Target: PilZ domain-containing protein from Thalassoglobus (possibly one domain of it), MSSSSKSTSETSTPVCRRKGERSPLPVEVKILVAERAISGIVRDVTMDTKGGGHAIGISLMHFEPLSVDSEYVCQTVTQVKQLPGEFKVQVRWCRYFEDEAFVSGGIIQ
Starting nanobody: QVQLQESGGGLVQPGGSLRLSCAASGTGYRLLAAGWYRQAPGKERELVASILLDDMTAYAESVEGRFTISRDNVKNTLYLQMNSLKPEDTAMYYCRDIGSGSWGQGTQVTVSS

Co-folded model of the target and the binder:
């Protein structure tokens, strides 16, 4: 379904870059940056459809920029079955959203 | 700094409905990532539903299909529509602004026959 109000810009980001099924997963996380933690929220995870049923990709909303190609330790605030209580994300992209919010996508290591 | 005020809780019979509201106030503030959490006696606070500025939403499995989170960006207010309520939904419900880390004071929902 395309929007009747205006076309989405389709030049910069493909629709679905991750393999596997995206699953919304609204869990709050702490993202460890240097010696401090910043708040974030998981938007969705991508589950590995080939084998283990474990998350391999993730997108996050967060409130300070993260560096592309860097790894960050994340800790879930609420336990969920799709993610361990602590995990590492290699950030593959990060873009400014608005009002000091950023969205990032990455690979769970 | 943001201030959050929940309302709409109460006593309801199983199968009933309630609508919770959370008004956010503060100079120039907007809820960018927000959610409803709940805490039953003797249990840890758990996420119920969340909503992002682009209206991506997600729900705990226990409430999916029964609860709907929404917001009004003009009023800067977060809502939780709760249908088909069960005794297991009895809890204090809290609004949270994830960006600032602020919590409301909570509104009690009690579902009993």
Every structure and every effect on binding described here is computed: a reasonable guess from a structure prediction model, with no laboratory measurement behind it.

## Ser50Glu

The nanobody with Ser50Glu is a far weaker predicted hit than the starting design, which therefore stays the best design so far. Residue 50, counting sequentially along the chain, sits at the start of CDR2. The original serine lies lightly against the target's Pro26 and Ile41. With glutamate there, the model no longer places the binder on the target with any confidence, so there are no new contacts to read. A likely reason is that a larger, charged side chain is poorly suited to a spot beside two nonpolar residues.

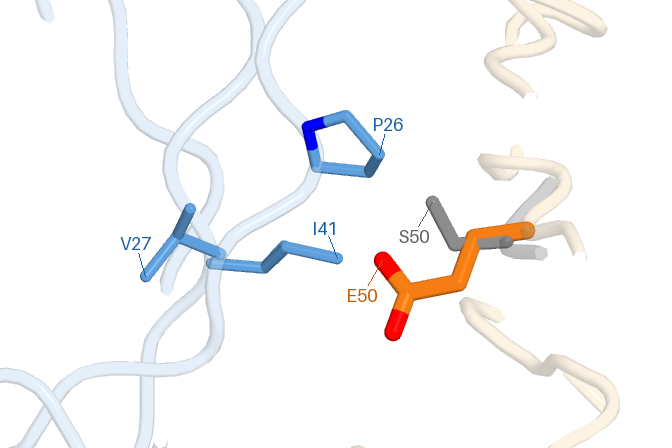
Close-up of Ser50Glu near target residues Pro26, Val27 and Ile41, with the old side chain in gray, the new one in orange and the target's residues in blue. The close-ups each come from a single predicted structure, whose polar contacts are dashed; the text counts only contacts that most of the models share.

## Leu52Lys/Thr57Ile/Ile98Ala

With Leu52Lys/Thr57Ile/Ile98Ala installed, the nanobody is predicted to prove a far inferior binder, and none of the three mutations is kept. In the best design so far, CDR2 residue Leu52 rests on the target's Ile41, Arg43 and Met61, while Ile98 in CDR3 covers Glu28 and Ile41. Thr57, also in CDR2, makes only slight contact with Pro24. The variant has no reliable predicted placement. Lysine at 52 would bring a positive charge close to the target's Arg43, which may contribute, but the three mutations arrive together and their effects cannot be separated.

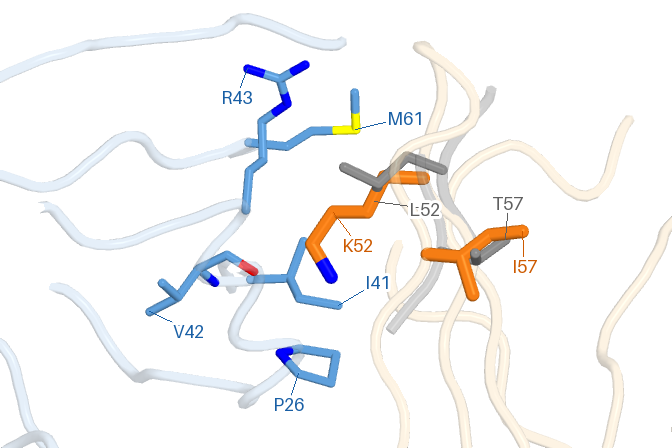
Close-up of Leu52Lys and Thr57Ile, with the variant laid onto the earlier design's pose, near target residues Pro26, Ile41, Val42, Arg43 and Met61.

## Ser50Pro

The Ser50Pro variant is thought to leave the nanobody about as able to bind the target as before. The best design so far does not change, so position 50 remains serine. Proline settles more fully against the target's Pro26 and Ile41, the same two residues that serine only grazes. Being compact and nonpolar, proline plausibly suits these neighbors, although the closer packing brings no predicted gain in binding.

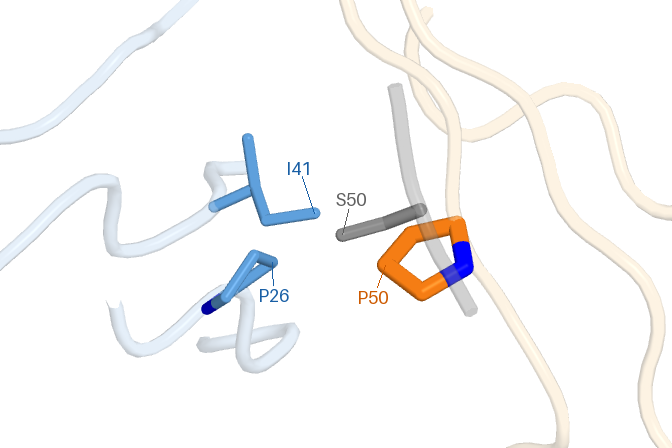
Close-up of Ser50Pro near target residues Pro26 and Ile41.

## Met56Ile/Ala58Leu/Gly99Arg

With Met56Ile/Ala58Leu/Gly99Arg, the nanobody is predicted to hold the target more firmly, and all three mutations are carried forward in a new best design. In CDR2, residue 56 shifts its packing from the target's Arg43 to Pro24 and Pro26. Residue 58 previously touches Pro26 through a small alanine; as leucine it also covers Leu25. In CDR3, Gly99 has only slight contact with Phe63, whereas Arg99 packs against that ring and its side chain hydrogen-bonds to the backbone of the target's Asp99. The added side-chain surface at 58 and 99 probably helps, but this variant cannot show how much each mutation contributes.

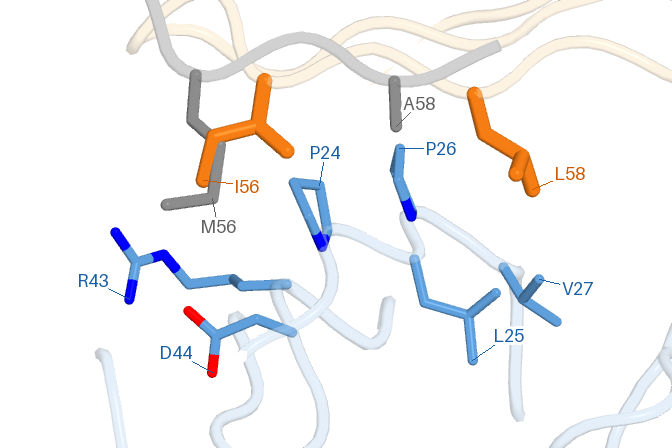
Close-up of Ala58Leu and Met56Ile near target residues Pro24, Leu25, Pro26, Val27, Arg43 and Asp44.

## Arg30His/Ile98Asn/Arg99Asp

A note on Arg30His/Ile98Asn/Arg99Asp: with these in place, the nanobody plausibly binds the target far worse, and the best design so far stands. Before the change, Arg30 in CDR1 forms a salt bridge with the target's Asp99, Ile98 packs on Glu28 and Ile41, and Arg99 holds Phe63 and the backbone of Asp99. The model finds no dependable arrangement for the variant. The target is acidic here, with Glu98, Asp99 and Glu100 in a row, so an aspartate at binder position 99 may well be repelled. The test does not separate that effect from those of the other two mutations.

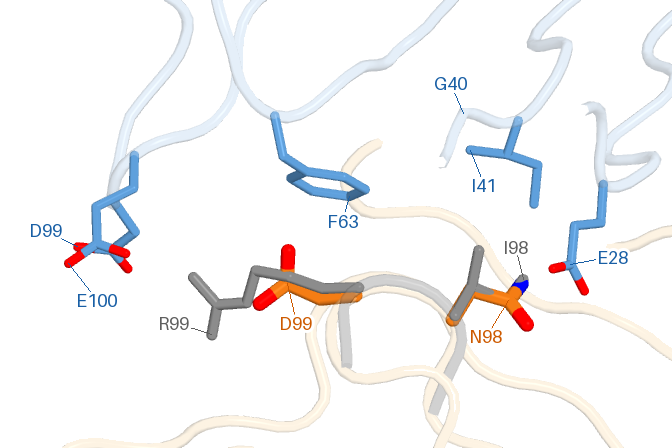
Close-up of Arg99Asp and Ile98Asn, with the variant laid onto the earlier design's pose, near target residues Glu28, Gly40, Ile41, Phe63, Asp99 and Glu100.

## Arg96His

The nanobody with Arg96His is a predicted hit comparable to the best design so far, which keeps its arginine. Residue 96 lies in CDR3, facing the target's Glu28. Arginine forms a salt bridge with that glutamate; histidine forms a hydrogen bond to it instead. The likely reason for the even result is that histidine still gives the acid a polar partner.

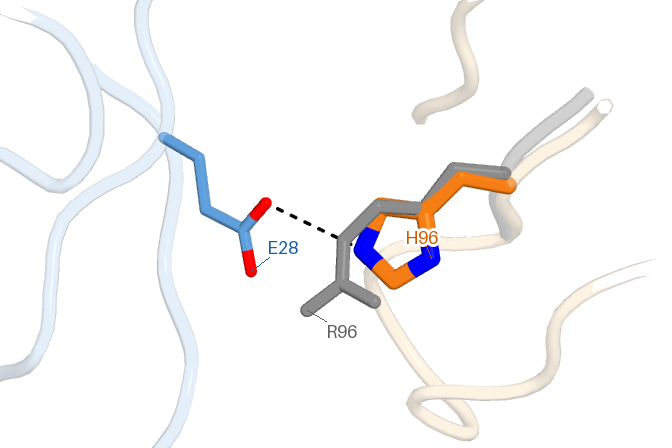
Close-up of Arg96His near target residue Glu28.

## Arg96Leu

With Arg96Leu installed, the nanobody is predicted to prove a far inferior binder, so Arg96 stays. The salt bridge with the target's Glu28 disappears, and leucine only brushes against that residue. Leucine can neither pair with the glutamate's charge nor hydrogen-bond to it through its side chain, which probably leaves the acid poorly satisfied. As this is a single mutation, the predicted loss belongs to position 96 alone.

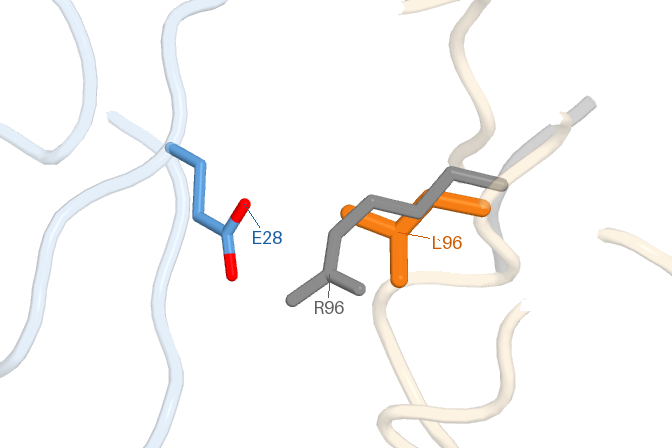
Close-up of Arg96Leu near target residue Glu28.

## Leu32Phe/Leu52Pro/Leu58Val

The Leu32Phe/Leu52Pro/Leu58Val variant is thought to leave the nanobody far less able to bind the target, and the best design so far is unchanged. In CDR1, residue 32 moves off the target's Phe63 and Asp99 and onto Met61. In CDR2, residue 52 gives up Arg43, keeps Ile41 and gains Pro26, while residue 58 loses Leu25 and keeps Pro26. The neighboring Leu53 picks up Met61. Valine's shorter side chain may explain the lost reach at 58, but much of the packing survives, and the contacts do not show which mutation does the most harm.

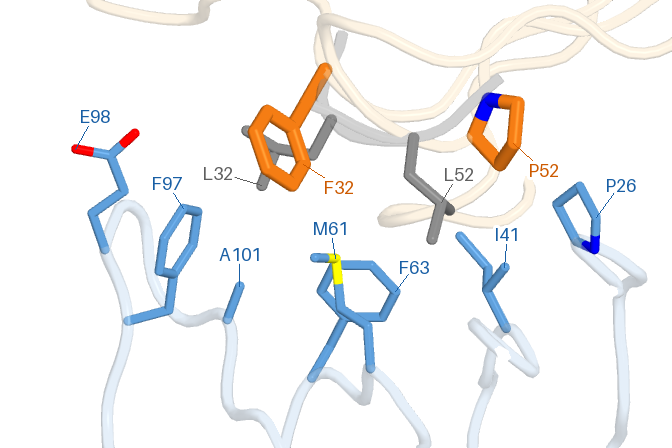
Close-up of Leu32Phe and Leu52Pro near target residues Pro26, Ile41, Met61, Phe63, Phe97, Glu98 and Ala101.

## Ile56Val/Thr57Ser/Leu58Phe

With Ile56Val/Thr57Ser/Leu58Phe, the nanobody is predicted to hold the target less firmly, and the three mutations are dropped. All lie in CDR2. Ile56 packs on the target's Pro24 and Pro26, but Val56 has no lasting contact. Thr57 touches Pro26 lightly, and Ser57 loses even that. Phe58 stays on Pro26 but leaves Leu25. Arg96 gains some packing on Glu28. The smaller side chain at 56 plausibly reaches the prolines less well, though the three effects remain entangled.

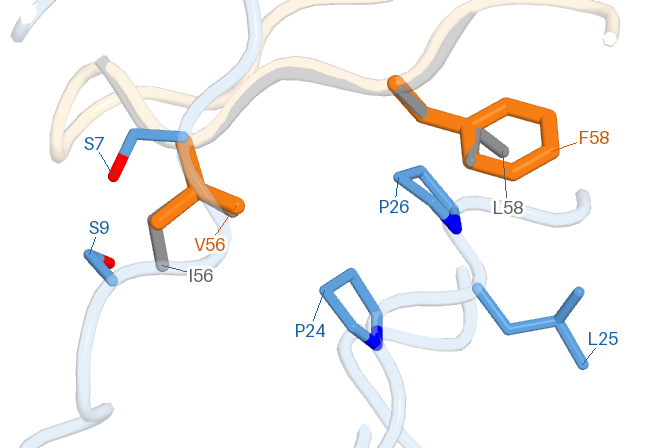
Close-up of Leu58Phe and Ile56Val, with the old binder laid onto the new pose, near target residues Ser7, Ser9, Pro24, Leu25 and Pro26.

## Leu58Arg

A note on Leu58Arg: with it in place, the nanobody plausibly binds the target about the same, and leucine is retained at 58. Arginine packs on the target's Pro24, Leu25 and Pro26, forms a salt bridge with Asp44, and hydrogen-bonds through its side chain to the backbone of Arg43. Elsewhere, Leu47 gains Val27, Leu53 gains Met61 and Arg96 packs on Glu28. Arginine's length and charge account for the new polar contacts, but nothing in the model explains why so many additions bring no predicted improvement.

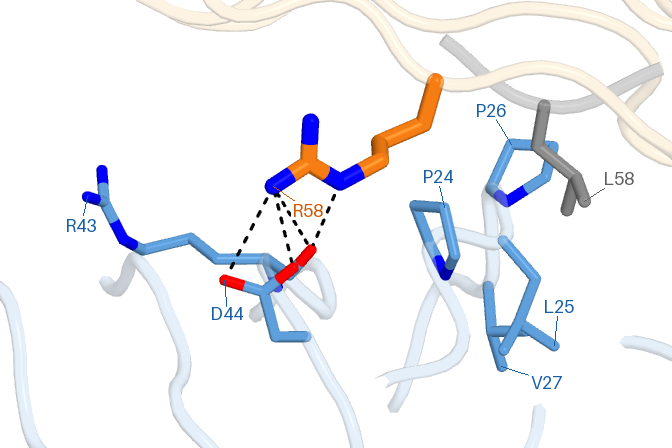
Close-up of Leu58Arg near target residues Pro24, Leu25, Pro26, Val27, Arg43 and Asp44.

## Ile98Val

The nanobody with Ile98Val is a stronger predicted hit than the best design so far, and valine is carried forward. Residue 98, in CDR3, packs on the target's Glu28 and Ile41 as isoleucine. As valine it keeps both and adds Gly40 and Phe63, while Leu58 in CDR2 gains Val27. Valine is slightly smaller but equally nonpolar, which may let this part of the interface settle more closely.

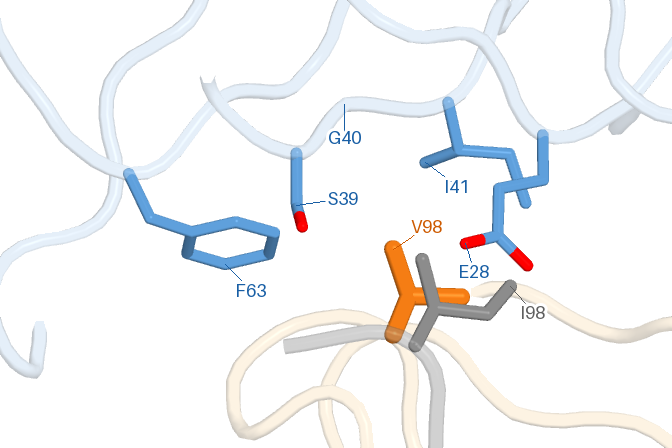
Close-up of Ile98Val near target residues Glu28, Ser39, Gly40, Ile41 and Phe63.

## Ser50Arg/Asp54Leu/Arg96Leu

With Ser50Arg/Asp54Leu/Arg96Leu installed, the nanobody is predicted to prove a far inferior binder, and nothing is carried forward. In the best design so far, Ser50 hydrogen-bonds through its side chain to the backbone of the target's Pro26, Asp54 in CDR2 forms a salt bridge with Arg43, and Arg96 forms another with Glu28. The model offers no trustworthy pose for the variant. Arg96Leu is damaging by itself in the earlier prediction, so losing the charge partner for Glu28 probably matters here too. The shares of the other two mutations remain unknown.

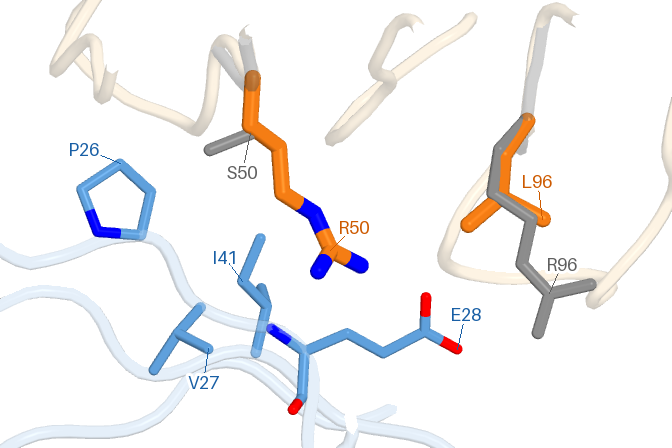
Close-up of Ser50Arg and Arg96Leu, with the variant laid onto the earlier design's pose, near target residues Pro26, Val27, Glu28 and Ile41.

## Ile56Met

The Ile56Met variant is thought to leave the nanobody better able to bind the target, and it becomes the best design so far. The mutation restores the methionine of the starting design, now alongside Leu58, Val98 and Arg99. Residue 56 leaves the target's Pro24 and Pro26 and packs on Arg43 instead. Methionine's longer, more flexible side chain may lie better along the arginine. The result also suggests that the isoleucine introduced earlier is not what made its group of three succeed.

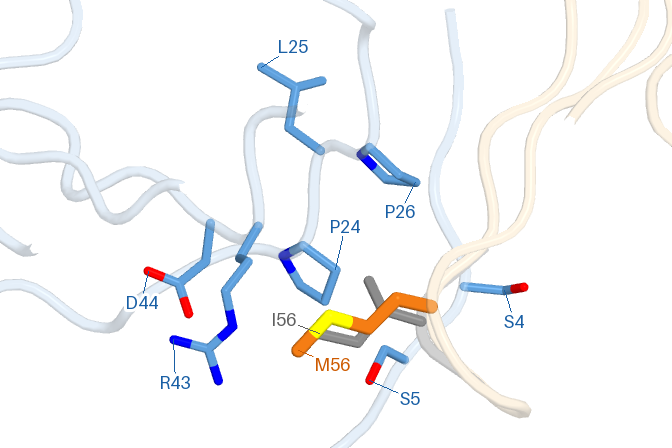
Close-up of Ile56Met near target residues Ser4, Ser5, Pro24, Leu25, Pro26, Arg43 and Asp44.

## Met56Ile/Thr57Ala/Leu58Tyr

With Met56Ile/Thr57Ala/Leu58Tyr, the nanobody is predicted to hold the target less firmly, so Met56, Thr57 and Leu58 all remain. Ile56 packs on the target's Pro24, Pro26 and Arg43, a wider set than methionine's Arg43 alone. Ala57 makes the same sort of glancing contact as threonine, and Tyr58 covers Leu25, Pro26 and Val27 just as leucine does. These contacts do not explain the decline. Undoing the favorable methionine at 56 is a plausible contributor, but the grouping leaves that unproven.

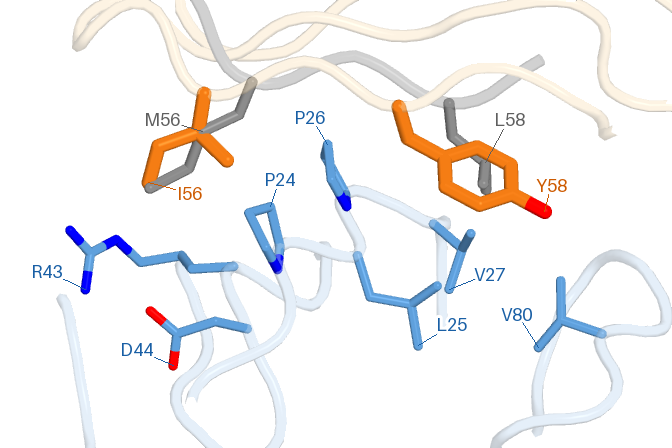
Close-up of Leu58Tyr and Met56Ile near target residues Pro24, Leu25, Pro26, Val27, Arg43, Asp44 and Val80.

## Leu32Ile/Asp54Glu/Asp55Gly

A note on Leu32Ile/Asp54Glu/Asp55Gly: with these in place, the nanobody plausibly binds the target better, and all three enter the best design so far. Leu32 in CDR1 only skims several target residues, among them Phe63 and Asp99; Ile32 packs squarely on Phe63. In CDR2, Asp54 has no stable contact in the preceding model, whereas Glu54 forms a salt bridge with Arg43 and packs on Phe97. Residue 55 makes no lasting contact before or after. Glutamate's extra length probably helps its acid reach Arg43, though the gain cannot be assigned to any one of the three.

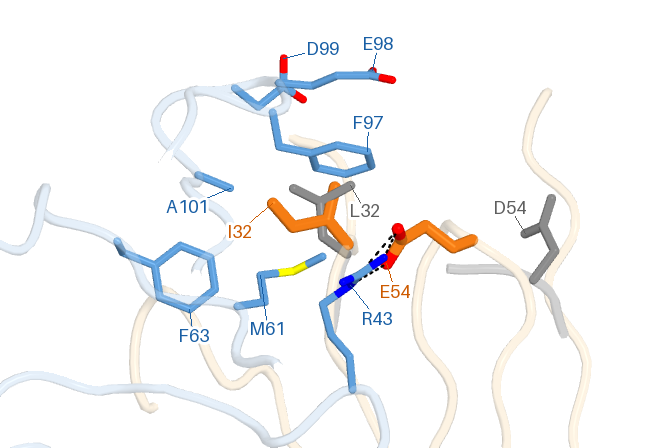
Close-up of Leu32Ile and Asp54Glu near target residues Arg43, Met61, Phe63, Phe97, Glu98, Asp99 and Ala101.

## Ile32Pro/Ala33Thr/Thr57Asn

The nanobody with Ile32Pro/Ala33Thr/Thr57Asn is a far weaker predicted hit than the best design so far, which is left as it was. At the mutated CDR1 positions the contacts look almost untouched: residue 32 still packs on the target's Phe63, and residue 33 on Ile41. Asn57 loses threonine's faint contact with Pro24 and Pro26. Further away, Leu47 lets go of Thr78 and Leu58 of Val27, while Leu53 gains Met61. Proline restricts the backbone and may disturb the shape of CDR1, but the contacts do not establish this, nor do they isolate a culprit.

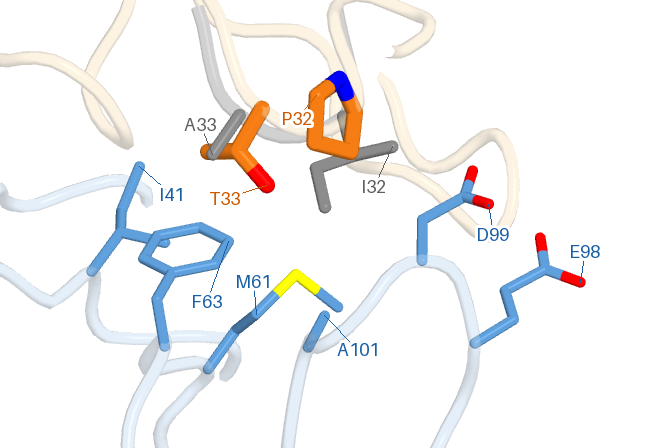
Close-up of Ile32Pro and Ala33Thr near target residues Ile41, Met61, Phe63, Glu98, Asp99 and Ala101.

## Thr57Ala

With Thr57Ala installed, the nanobody is predicted to prove a roughly equivalent binder, and threonine stays. Both side chains make only slight contact with the target's Pro24 and Pro26. With so little contact at stake, trimming threonine to alanine plausibly costs nothing noticeable.

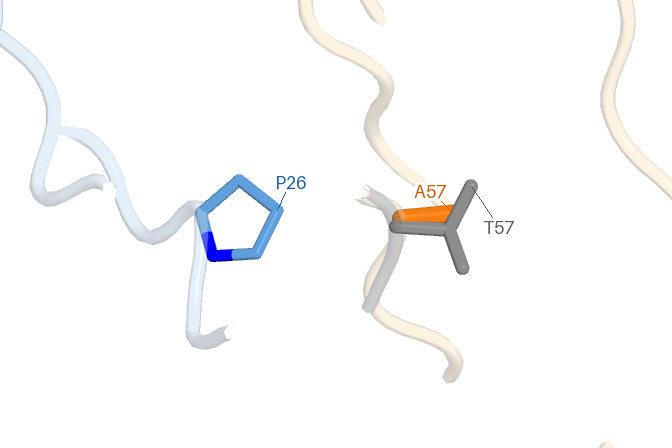
Close-up of Thr57Ala near target residue Pro26.

## Arg99His

The Arg99His variant is thought to leave the nanobody about as able to bind the target, so Arg99 is retained. Arginine packs on the target's Phe63 and hydrogen-bonds to the backbone of Asp99. Histidine keeps Phe63, also packs on Glu100 and hydrogen-bonds to it. Nearby, Ile32 shifts from Phe63 to Asp99. Histidine probably compensates because it too can pair with a polar group while resting against an aromatic ring.

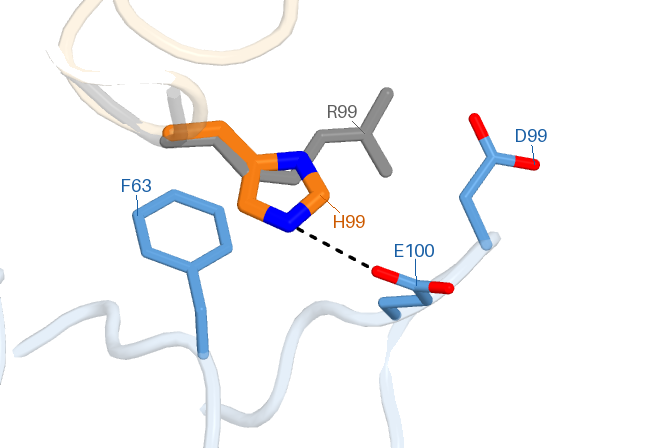
Close-up of Arg99His near target residues Phe63, Asp99 and Glu100.

## Leu58Arg/Arg96Ser/Val98Pro

With Leu58Arg/Arg96Ser/Val98Pro, the nanobody is predicted to hold the target far less firmly, and the best design so far is kept. Arg58 packs on the target's Leu25, Pro26 and Val27, as leucine does. Ser96 loses the salt bridge and scarcely meets Glu28. Pro98 retains Glu28 and Phe63, trades Gly40 for Ile41, and hydrogen-bonds through its own backbone to Ser39. Tyr37 gains Thr78 and Leu53 gains Glu98, but Ser50 no longer packs on Pro26. Serine is too short and uncharged to replace arginine opposite Glu28, a likely part of the loss, though the mutations are not tested separately here.

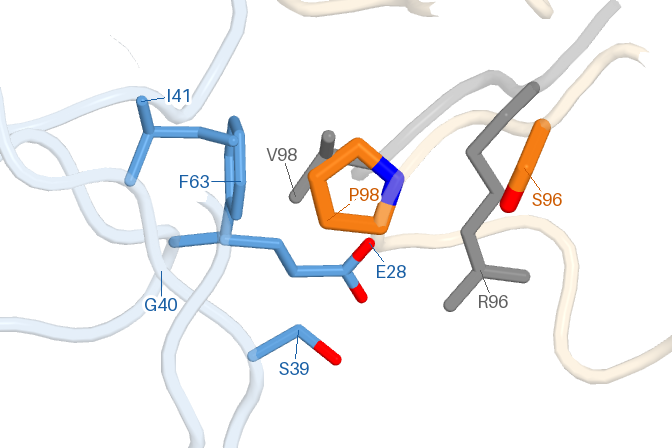
Close-up of Val98Pro and Arg96Ser near target residues Glu28, Ser39, Gly40, Ile41 and Phe63.

## The final design

The best design overall is the one reached with Leu32Ile/Asp54Glu/Asp55Gly. Relative to the start it carries Leu32Ile, Asp54Glu, Asp55Gly, Ala58Leu, Ile98Val and Gly99Arg, with methionine back at 56. It is predicted to bind far better than the starting design, and its modelled interface is confident.

Final nanobody: QVQLQESGGGLVQPGGSLRLSCAASGTGYRLIAAGWYRQAPGKERELVASILLEGMTLYAESVEGRFTISRDNVKNTLYLQMNSLKPEDTAMYYCRDVRSGSWGQGTQVTVSS

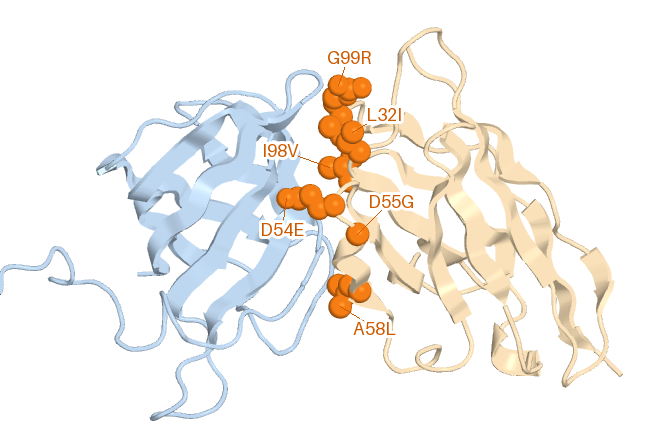
The whole final complex, with the target in pale blue, the binder in pale orange and the side chains that differ from the start shown as orange spheres.

## What this target wants from a binder

The predictions favor a nonpolar core ringed by well-matched charges. The clearest polar requirement is at binder position 96, opposite the target's Glu28: arginine or histidine serves, while leucine alone is heavily penalized. Position 99 accepts arginine or histidine beside Phe63 and the acidic stretch from Glu98 to Glu100; aspartate there appears only in a failed group. Arg30 faces the same acids and looks worth keeping, though it is never tested alone. At 54, an acid that reaches Arg43 is favored, with glutamate arriving in a successful group.

In the nonpolar core, valine at 98 is preferred to isoleucine, and methionine at 56 to isoleucine. Leucine suits 58, against Leu25 and Pro26; arginine is tolerated there in one design, while valine, phenylalanine and tyrosine appear only in weaker groups. Leu52 is best left alone, since lysine and proline both occur in failed groups, though neither is isolated. Isoleucine at 32 belongs to a favorable group, while phenylalanine and proline do not.

Position 50 calls for something small: serine and proline are equivalent, but glutamate is strongly disfavored, and arginine fails in company. Position 57 matters little between threonine and alanine. Above all, the predictions advise against leaving Glu28 without a polar partner, placing a charge at position 50, or setting an acid against the target's own acidic stretch. More contacts alone do not guarantee a better predicted binder.